The target is the bacterial ribonuclease VapC.

Target sequence: MIILDTNVISEIIKKQPDEHVANWLRNQDTSNLATTAITVAELLAGICRMPEGKRRKYTDTTVKLALMTLEDRTFAFDTQAAADYAHILVEREHRGTPTSIQDAMIAAIACSWDAAIATRNIKDFEGTDVELINPWEFA

Starting nanobody, numbered sequentially along its chain: QLQLVESGGGLVQAGGSMRLSCAASGSIIGSIMGWHRQAPGKQRELVAAISDLLTAYDDSVKGRFTISRDNTKNTVYLQMNSLKVEDTAVYYCARFDEDLDGSSNYWGQGTQVTVSS

Computed backbone of the complex, before any changes:
């Protein structure tokens, strides 16, 4: 199971996505792909900040397309994730590399599902026990 | 101006199959293409959508319909299998394009699909 971070979903819905990311996605089984409610919230909030108009409508359509392709495999931050979140947050603080609340929650969800995270921002998740994949580095 | 030309509609018995085609007059690379349908007295609804990397289906057609595209022919297809009477509608091809002046939805003329019991 691979959890797609916000920047990966934002890339794959572009008119001309990065070729490495596109090739990475083509090599995946989409039934093995998921996202988080945190990422969905970030994507929807971005749409809500856009001025009303056809660009907002187009963006809403592309985000819906991406989520429908994942067949609603959108994982919530539940009590199992909360336990992993506490460990992740405290360990990052001890290392002097604090993580955003959102990234810590995403990492916690991934831990609770024993899932990898696909992201461009590897540094935001370093020091967690989560497997990290950067699709931009795919051959 | 972009033109979308639909073909393949007609009459089919329930349980049968039909393939719709939508030829675009220009490149479809980087665009979201889709099929919508409108049954009599109902609102137009999304059936399926496809980008270069992604496909999605309305729940009512999952497992029965398949959307595909051929970028070299600028054509989108909708393969419809296991057709039901409730699939009877006018089917419209559409294109969304990020680069348009805000009138990004281009529609074909529509093609009638009629499923008889």
């Amino acid at each position: 199971m691979i959890i797609l971070d916000t920047n990966v979903i934002s890339e794959i819905i572009k008119k001309q996505p990065d070729e490495h990311v596109a090739n990475w996605l083509r090599n995946q089984d989409t039934s093995n792909l998921a996202t988080t409610a945190i990422t969905v919230a970030e994507l929807l909030a971005g749409i809500c900040r856009m001025p009303e108009g056809k660009r907002r409508k187009y963006t809403d359509t592309t985000v819906k397309l991406a989520l429908m392709t994942l067949e609603d495999r959108t994982f919530a931050f539940d009590t199992q994730a909360a336990a992993d979140y506490a460990h992740i947050l405290v360990e990052r603080e001890h290392r002097g590399t604090p993580t955003s609340i959102q990234d810590a929650m995403i990492a916690a969800i991934a831990c609770s599902w024993d899932a990898a995270i696909a992201t461009r921002n590897i540094k935001d998740f370093e020091g967690t026990d989560v497997e990290l994949i950067n699709p931009w580095e795919f051959a | 101006q972009l033109q979308l030309v639909e073909s393949g509609g007609g009459l089919v018995q329930a349980g049968g199959s039909m393939r719709l085609s939508c030829a675009a007059s220009g490149s479809i690379i980087g665009s979201i293409m889709g099929w919508h349908r409108q049954a009599p007295g109902k609102q137009r609804e999304l059936v399926a959508a496809i980008s270069d990397l992604l496909t999605a289906y309305d729940d009512s057609v999952k497992g029965r319909f398949t959307i595909s595209r051929d970028n070299t022919k600028n054509t989108v297809y909708l393969q419809m299998n296991s057709l039901k009477v409730e699939d009877t509608a006018v089917y419209y091809c559409a294109r969304f394009d990020e680069d348009l002046d805000g009138s990004s939805n281009y529609w074909g003329q529509g093609t009638q699909v009629t499923v008889s019991s």

All structures and outcomes here are computed predictions, not measurements.

Trial 1 makes the binder substitutions D99N/S103G in CDR3, where D99 forms a salt bridge with target K15 and S103 grazes target K54. The pair probably improves binding, according to the prediction, and becomes the baseline. N99 makes a backbone hydrogen bond to target T61, while G103 has no stable contact. Binder E98 gains a salt bridge to target K57, and binder I32 settles against target T61. These gains may outweigh the lost bridge, though neither substitution can be credited alone.

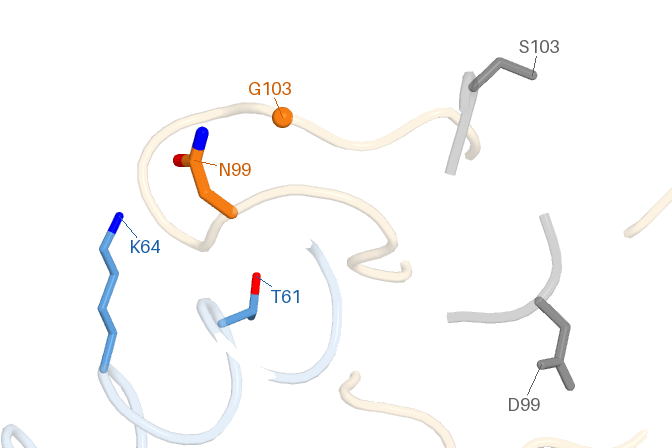
D99N/S103G near target T61 and K64, with old side chains gray, new ones orange and target residues blue. Each close-up shows one of several predicted models, with close polar atoms joined by dashes; the text follows the consensus of the predictions, so the two can differ.

Trial 2 introduces I32V/D101F. I32 in CDR1 rests against target Y58, T61, T62 and L65; D101 in CDR3 has no lasting contact. The predicted verdict is improvement, and both carry forward. V32 keeps target T61 and L65, while F101 brushes target K64 and M68. A better fit for the smaller valine or the removal of a charge could be responsible.

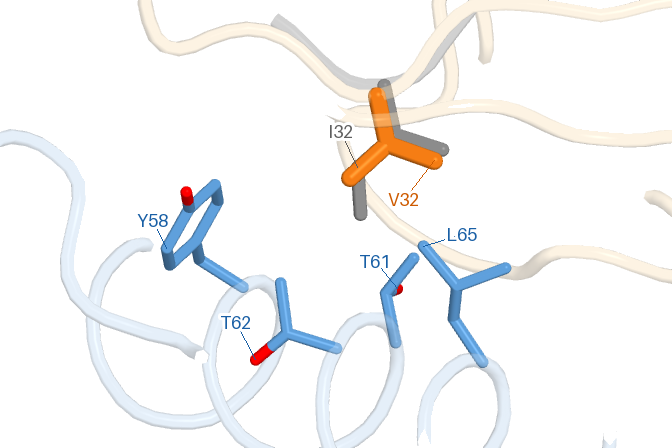
I32V beside target Y58, T61, T62 and L65.

Trial 3 tests A49W in CDR2, where alanine lightly touches target L65. The modelled effect on binding is strongly detrimental. W49 presses against that leucine, but binder V32 and L100 lose their hold on it, and binder E98 loses its salt bridge. The bulky ring seems to crowd out existing contacts.

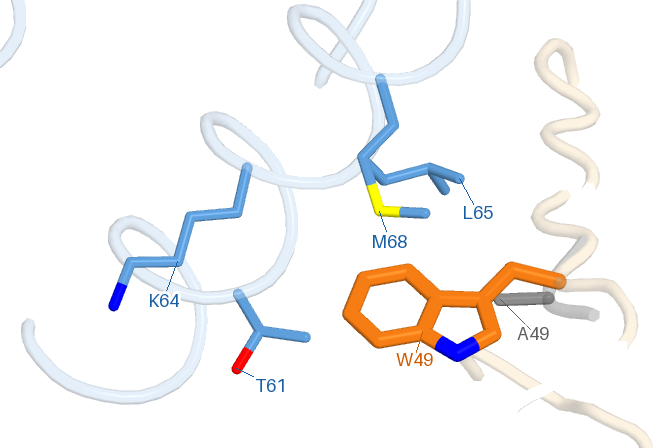
A49W with target T61, K64, L65 and M68.

Trial 4 makes L54E/N99Y. L54 in CDR2 lies against target L65, A66 and T69, while N99 now only skims target T61. As a result of the pair, much predicted affinity is lost. The binder docks differently, with E54 near the like charge of target E71 and Y99 without a stable partner. A carboxylate probably suits the leucine's largely nonpolar site poorly, although the tyrosine may contribute.

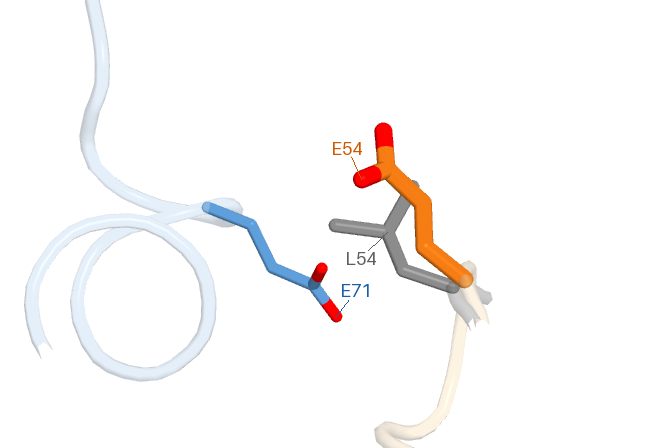
L54E and target E71, with the old binder overlaid on the variant's pose.

Trial 5 introduces E98D/L100N in CDR3. E98 has its salt bridge to target K57 and a backbone hydrogen bond to target T61; L100 covers target T61, K64 and L65. Predicted engagement is greatly reduced relative to the baseline. D98 retains only the backbone bond and N100 just reaches target K64, although binder F101 picks up target T61. Aspartate may be too short for the bridge, and asparagine too polar to replace leucine's packing.

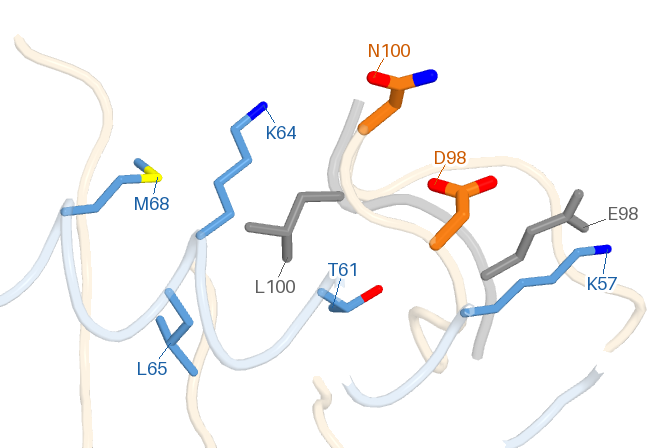
E98D/L100N among target K57, T61, K64, L65 and M68.

Trial 6 tests V32Q/F96H. V32 sits on target T61 and L65, and F96 in CDR3 grazes that threonine. The thing to know about this pair is that it sharply weakens the modelled interaction. No reliable pose emerges, so contacts cannot explain the result, though both substitutions make a hydrophobic position more polar.

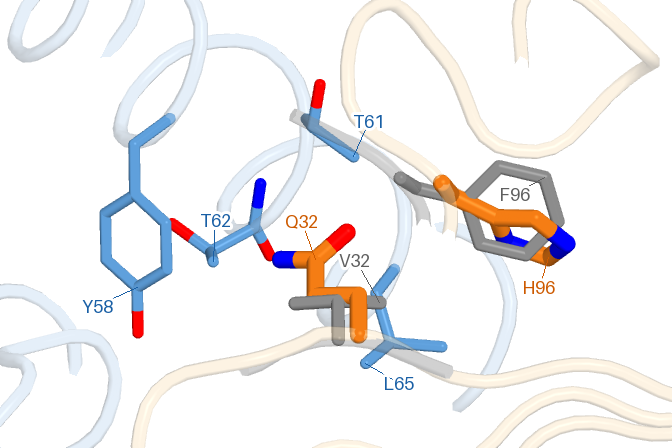
V32Q/F96H with target Y58, T61, T62 and L65.

Trial 7 makes D97Y in CDR3, where aspartate lightly touches target K57, Y58 and T61. The prediction is that it probably impairs binding. Y97 only brushes the same residues and target K54. Binder L54 gains target I12, but binder D59 comes close to target E71. That repulsion may be a cost the ring does too little to repay.

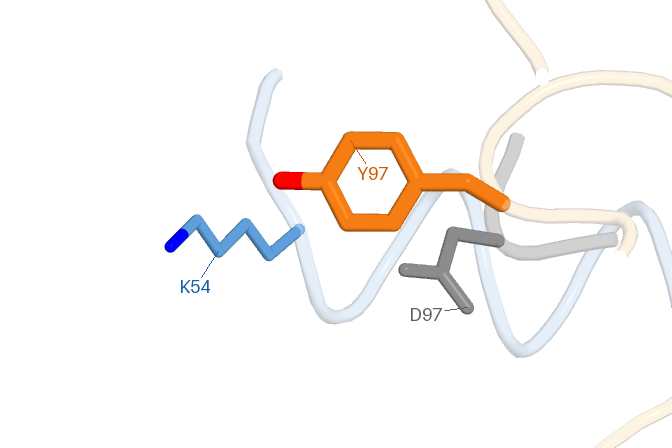
D97Y near target K54.

Trial 8 tests E98W, replacing the glutamate that pairs with target K57 and bonds through the backbone to target T61. If it is introduced, the computed verdict is severe impairment. W98 keeps the backbone bond and lies against target T61, K64 and M68, but the salt bridge disappears and binder L100 leaves target T61 and L65. Tryptophan appears to compete with that leucine for the same surface.

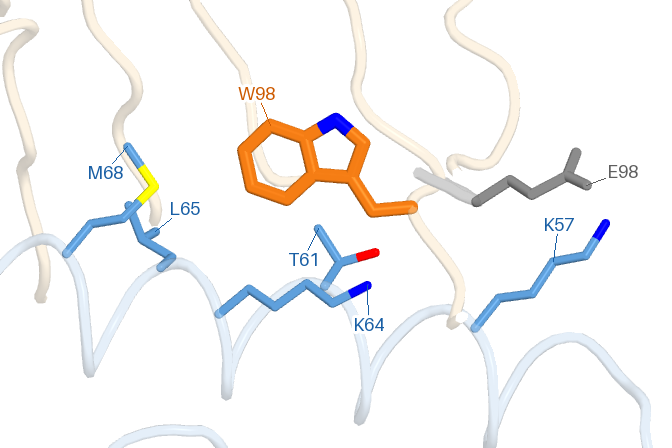
E98W among target K57, T61, K64, L65 and M68.

Trial 9 introduces D52E/E98G. D52 in CDR2 skims target K15, and E98 holds target K57 and T61. The predicted effect is detrimental. E52 still makes only marginal contact, and G98 keeps just the backbone bond. Binder V32 loses target L65 and binder L53 loses target R26, while binder L54 gains target I12. The missing salt bridge is a plausible cause, but this trial does not isolate it.

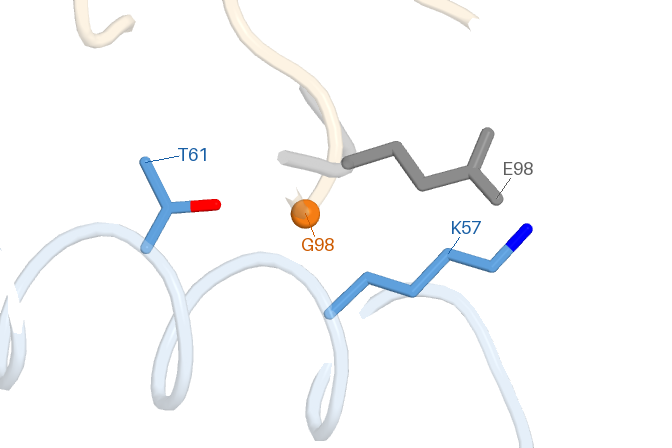
E98G with target K57 and T61.

Trial 10 makes F96L, where phenylalanine has only glancing contact with target T61. As a result, predicted affinity is gained, and this variant becomes the baseline. Binder L96, D97 and N99 now make backbone hydrogen bonds to target T61, replacing the one from binder E98, and D97 also rests on target Y58. The smaller side chain probably lets the loop seat more closely along the helix.

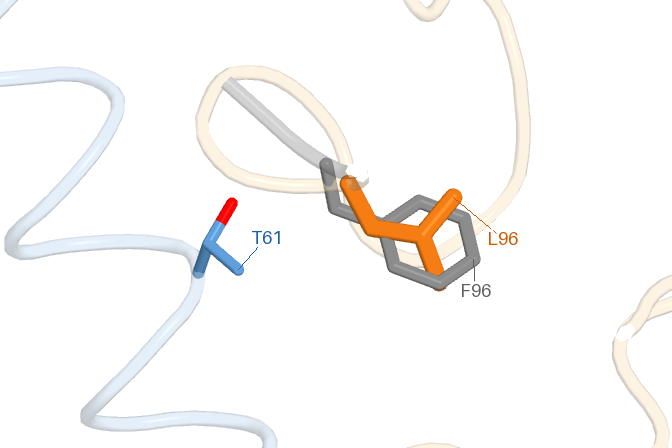
F96L beside target T61.

Trial 11 tests E98G alone, at a glutamate that now leans on target K57 and forms a salt bridge with it. Modelled engagement falls far below the baseline. G98 makes a backbone bond to target T61, but binder D97 and N99 lose theirs, and D97 leaves target Y58. Losing the charge pair, together with glycine's flexibility, likely unsettles the loop.

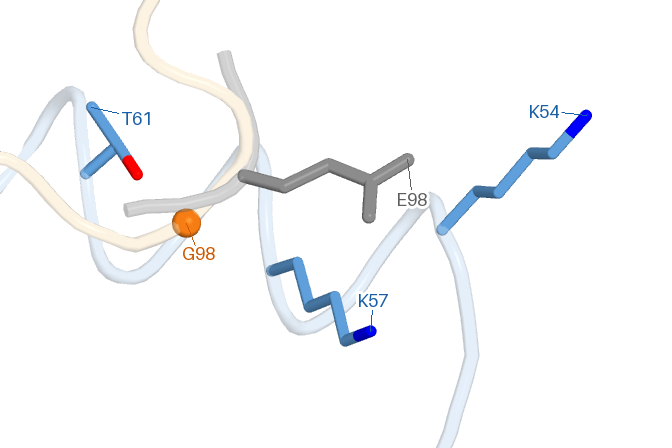
E98G with target K54, K57 and T61.

Trial 12 introduces L54F/L96Y. L54 nestles against target L65, A66 and T69, and L96 has its backbone bond to target T61. The pair greatly weakens the predicted interaction. The binder cannot be placed with confidence, so there are no new contacts to interpret. Either aromatic ring may be too large for its site.

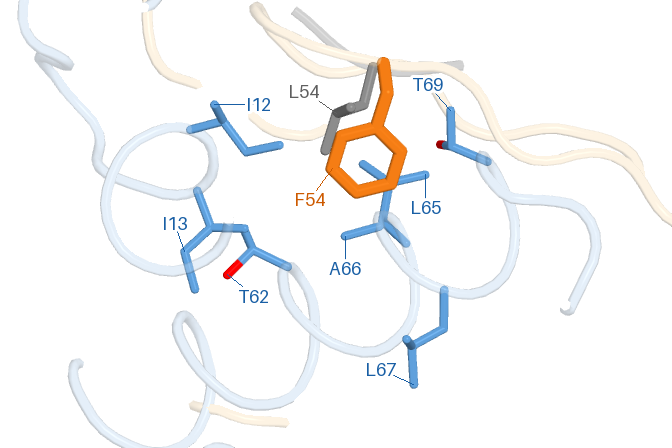
L54F overlaid on the baseline pose, with target I12, I13, T62, L65, A66, L67 and T69.

Trial 13 makes L54T/Y57M in CDR2, where L54 contacts target L65, A66 and T69 and Y57 grazes target M68. By the prediction, it probably impairs binding severely. The pose changes, with T54 hydrogen bonding to target E71 and M57 finding no stable contact. Threonine may be too small and polar to anchor the loop, though the methionine could share the blame.

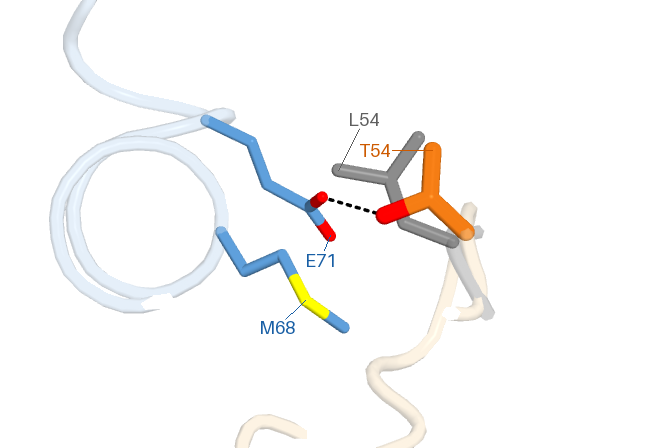
L54T with target M68 and E71, the old binder overlaid on the variant's pose.

Trial 14 tests F101L, where phenylalanine now rests on target M68. The computed verdict is essentially no change, and the baseline keeps F101. L101 has no persistent contact, which suggests that the ring's packing contributes little.

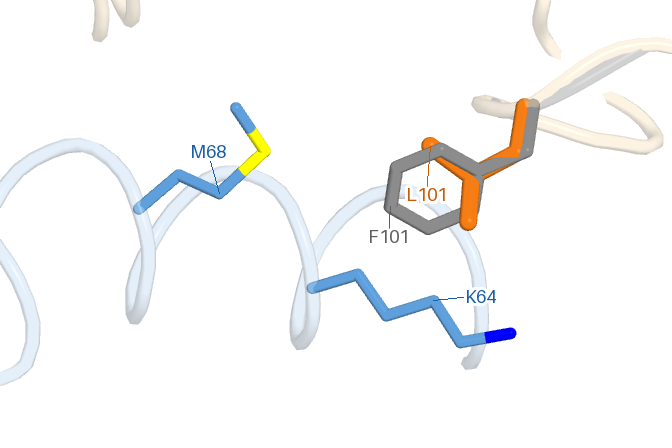
F101L near target K64 and M68.

Trial 15 introduces V32I/S104P. V32 contacts target T61 and L65, while S104 in CDR3 has no regular target partner. The predicted effect is strongly detrimental. The binder shifts, putting I32 on target M68 and T69, and P104 makes no lasting contact. Because earlier designs accommodate isoleucine, proline's backbone constraint is the likelier cause, though it is not tested alone.

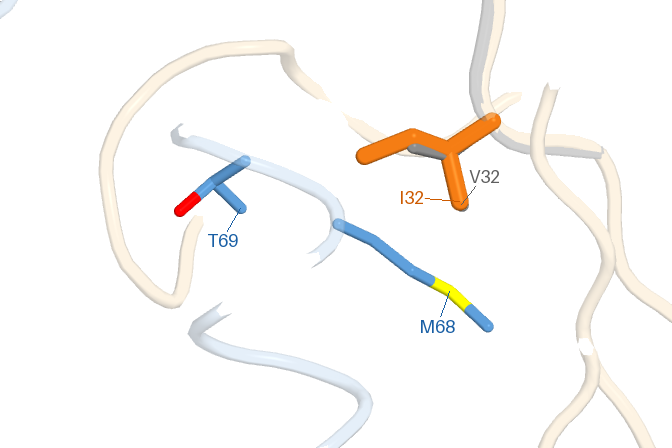
V32I with target M68 and T69, the old binder overlaid on the variant's pose.

Trial 16 makes L54D, replacing the leucine on target L65, A66 and T69. As a result, a large amount of predicted affinity is lost. There is no dependable pose to inspect, but burying a short, charged side chain against this mostly nonpolar patch would probably be costly.

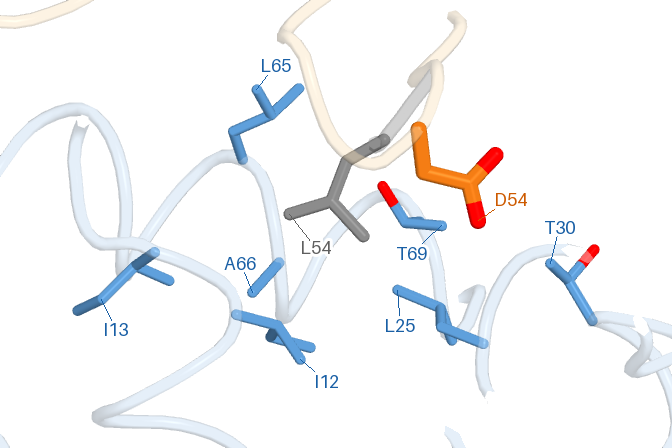
L54D overlaid on the baseline pose, with target I12, I13, L25, T30, L65, A66 and T69.

The best design is the trial 10 variant, carrying I32V/F96L/D99N/D101F/S103G. It ranks far above the start, and its interface is predicted with confidence.

Final sequence: QLQLVESGGGLVQAGGSMRLSCAASGSIIGSVMGWHRQAPGKQRELVAAISDLLTAYDDSVKGRFTISRDNTKNTVYLQMNSLKVEDTAVYYCARLDENLFGGSNYWGQGTQVTVSS

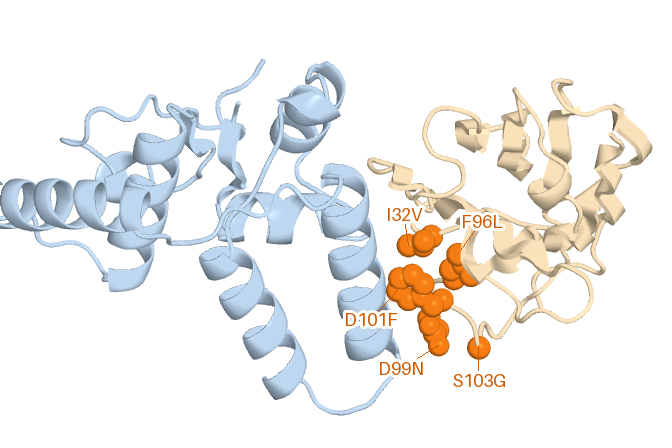
The final complex, with the target pale blue, the binder pale orange and side chains that differ from the start as orange spheres.

The predictions favor a binder that lays moderately sized hydrophobic side chains along the target helix from K57 to T69. Binder V32 and L100 share target T61 and L65, and binder L54 covers target L65, A66 and T69. Every variant replacing L54 fares far worse, although only aspartate is tested alone. Binder L53 on target I12, P17, A22, L25 and R26, and the backbone bond from binder T55 to target T69, extend the interface, but neither position is varied.

In CDR3, the predictions favor glutamate at 98 to reach target K57, leucine over phenylalanine at 96, and aspartate over tyrosine at 97, with backbone hydrogen bonds from 96, 97 and 99 to target T61. Binder position 101 accepts phenylalanine or leucine. They disfavor acidic residues at binder 54, tryptophan at 49, and aspartate, glycine or tryptophan at 98. With less certainty, since these come in pairs, they also argue against polar residues at 32, 96 and 100 and proline at 104.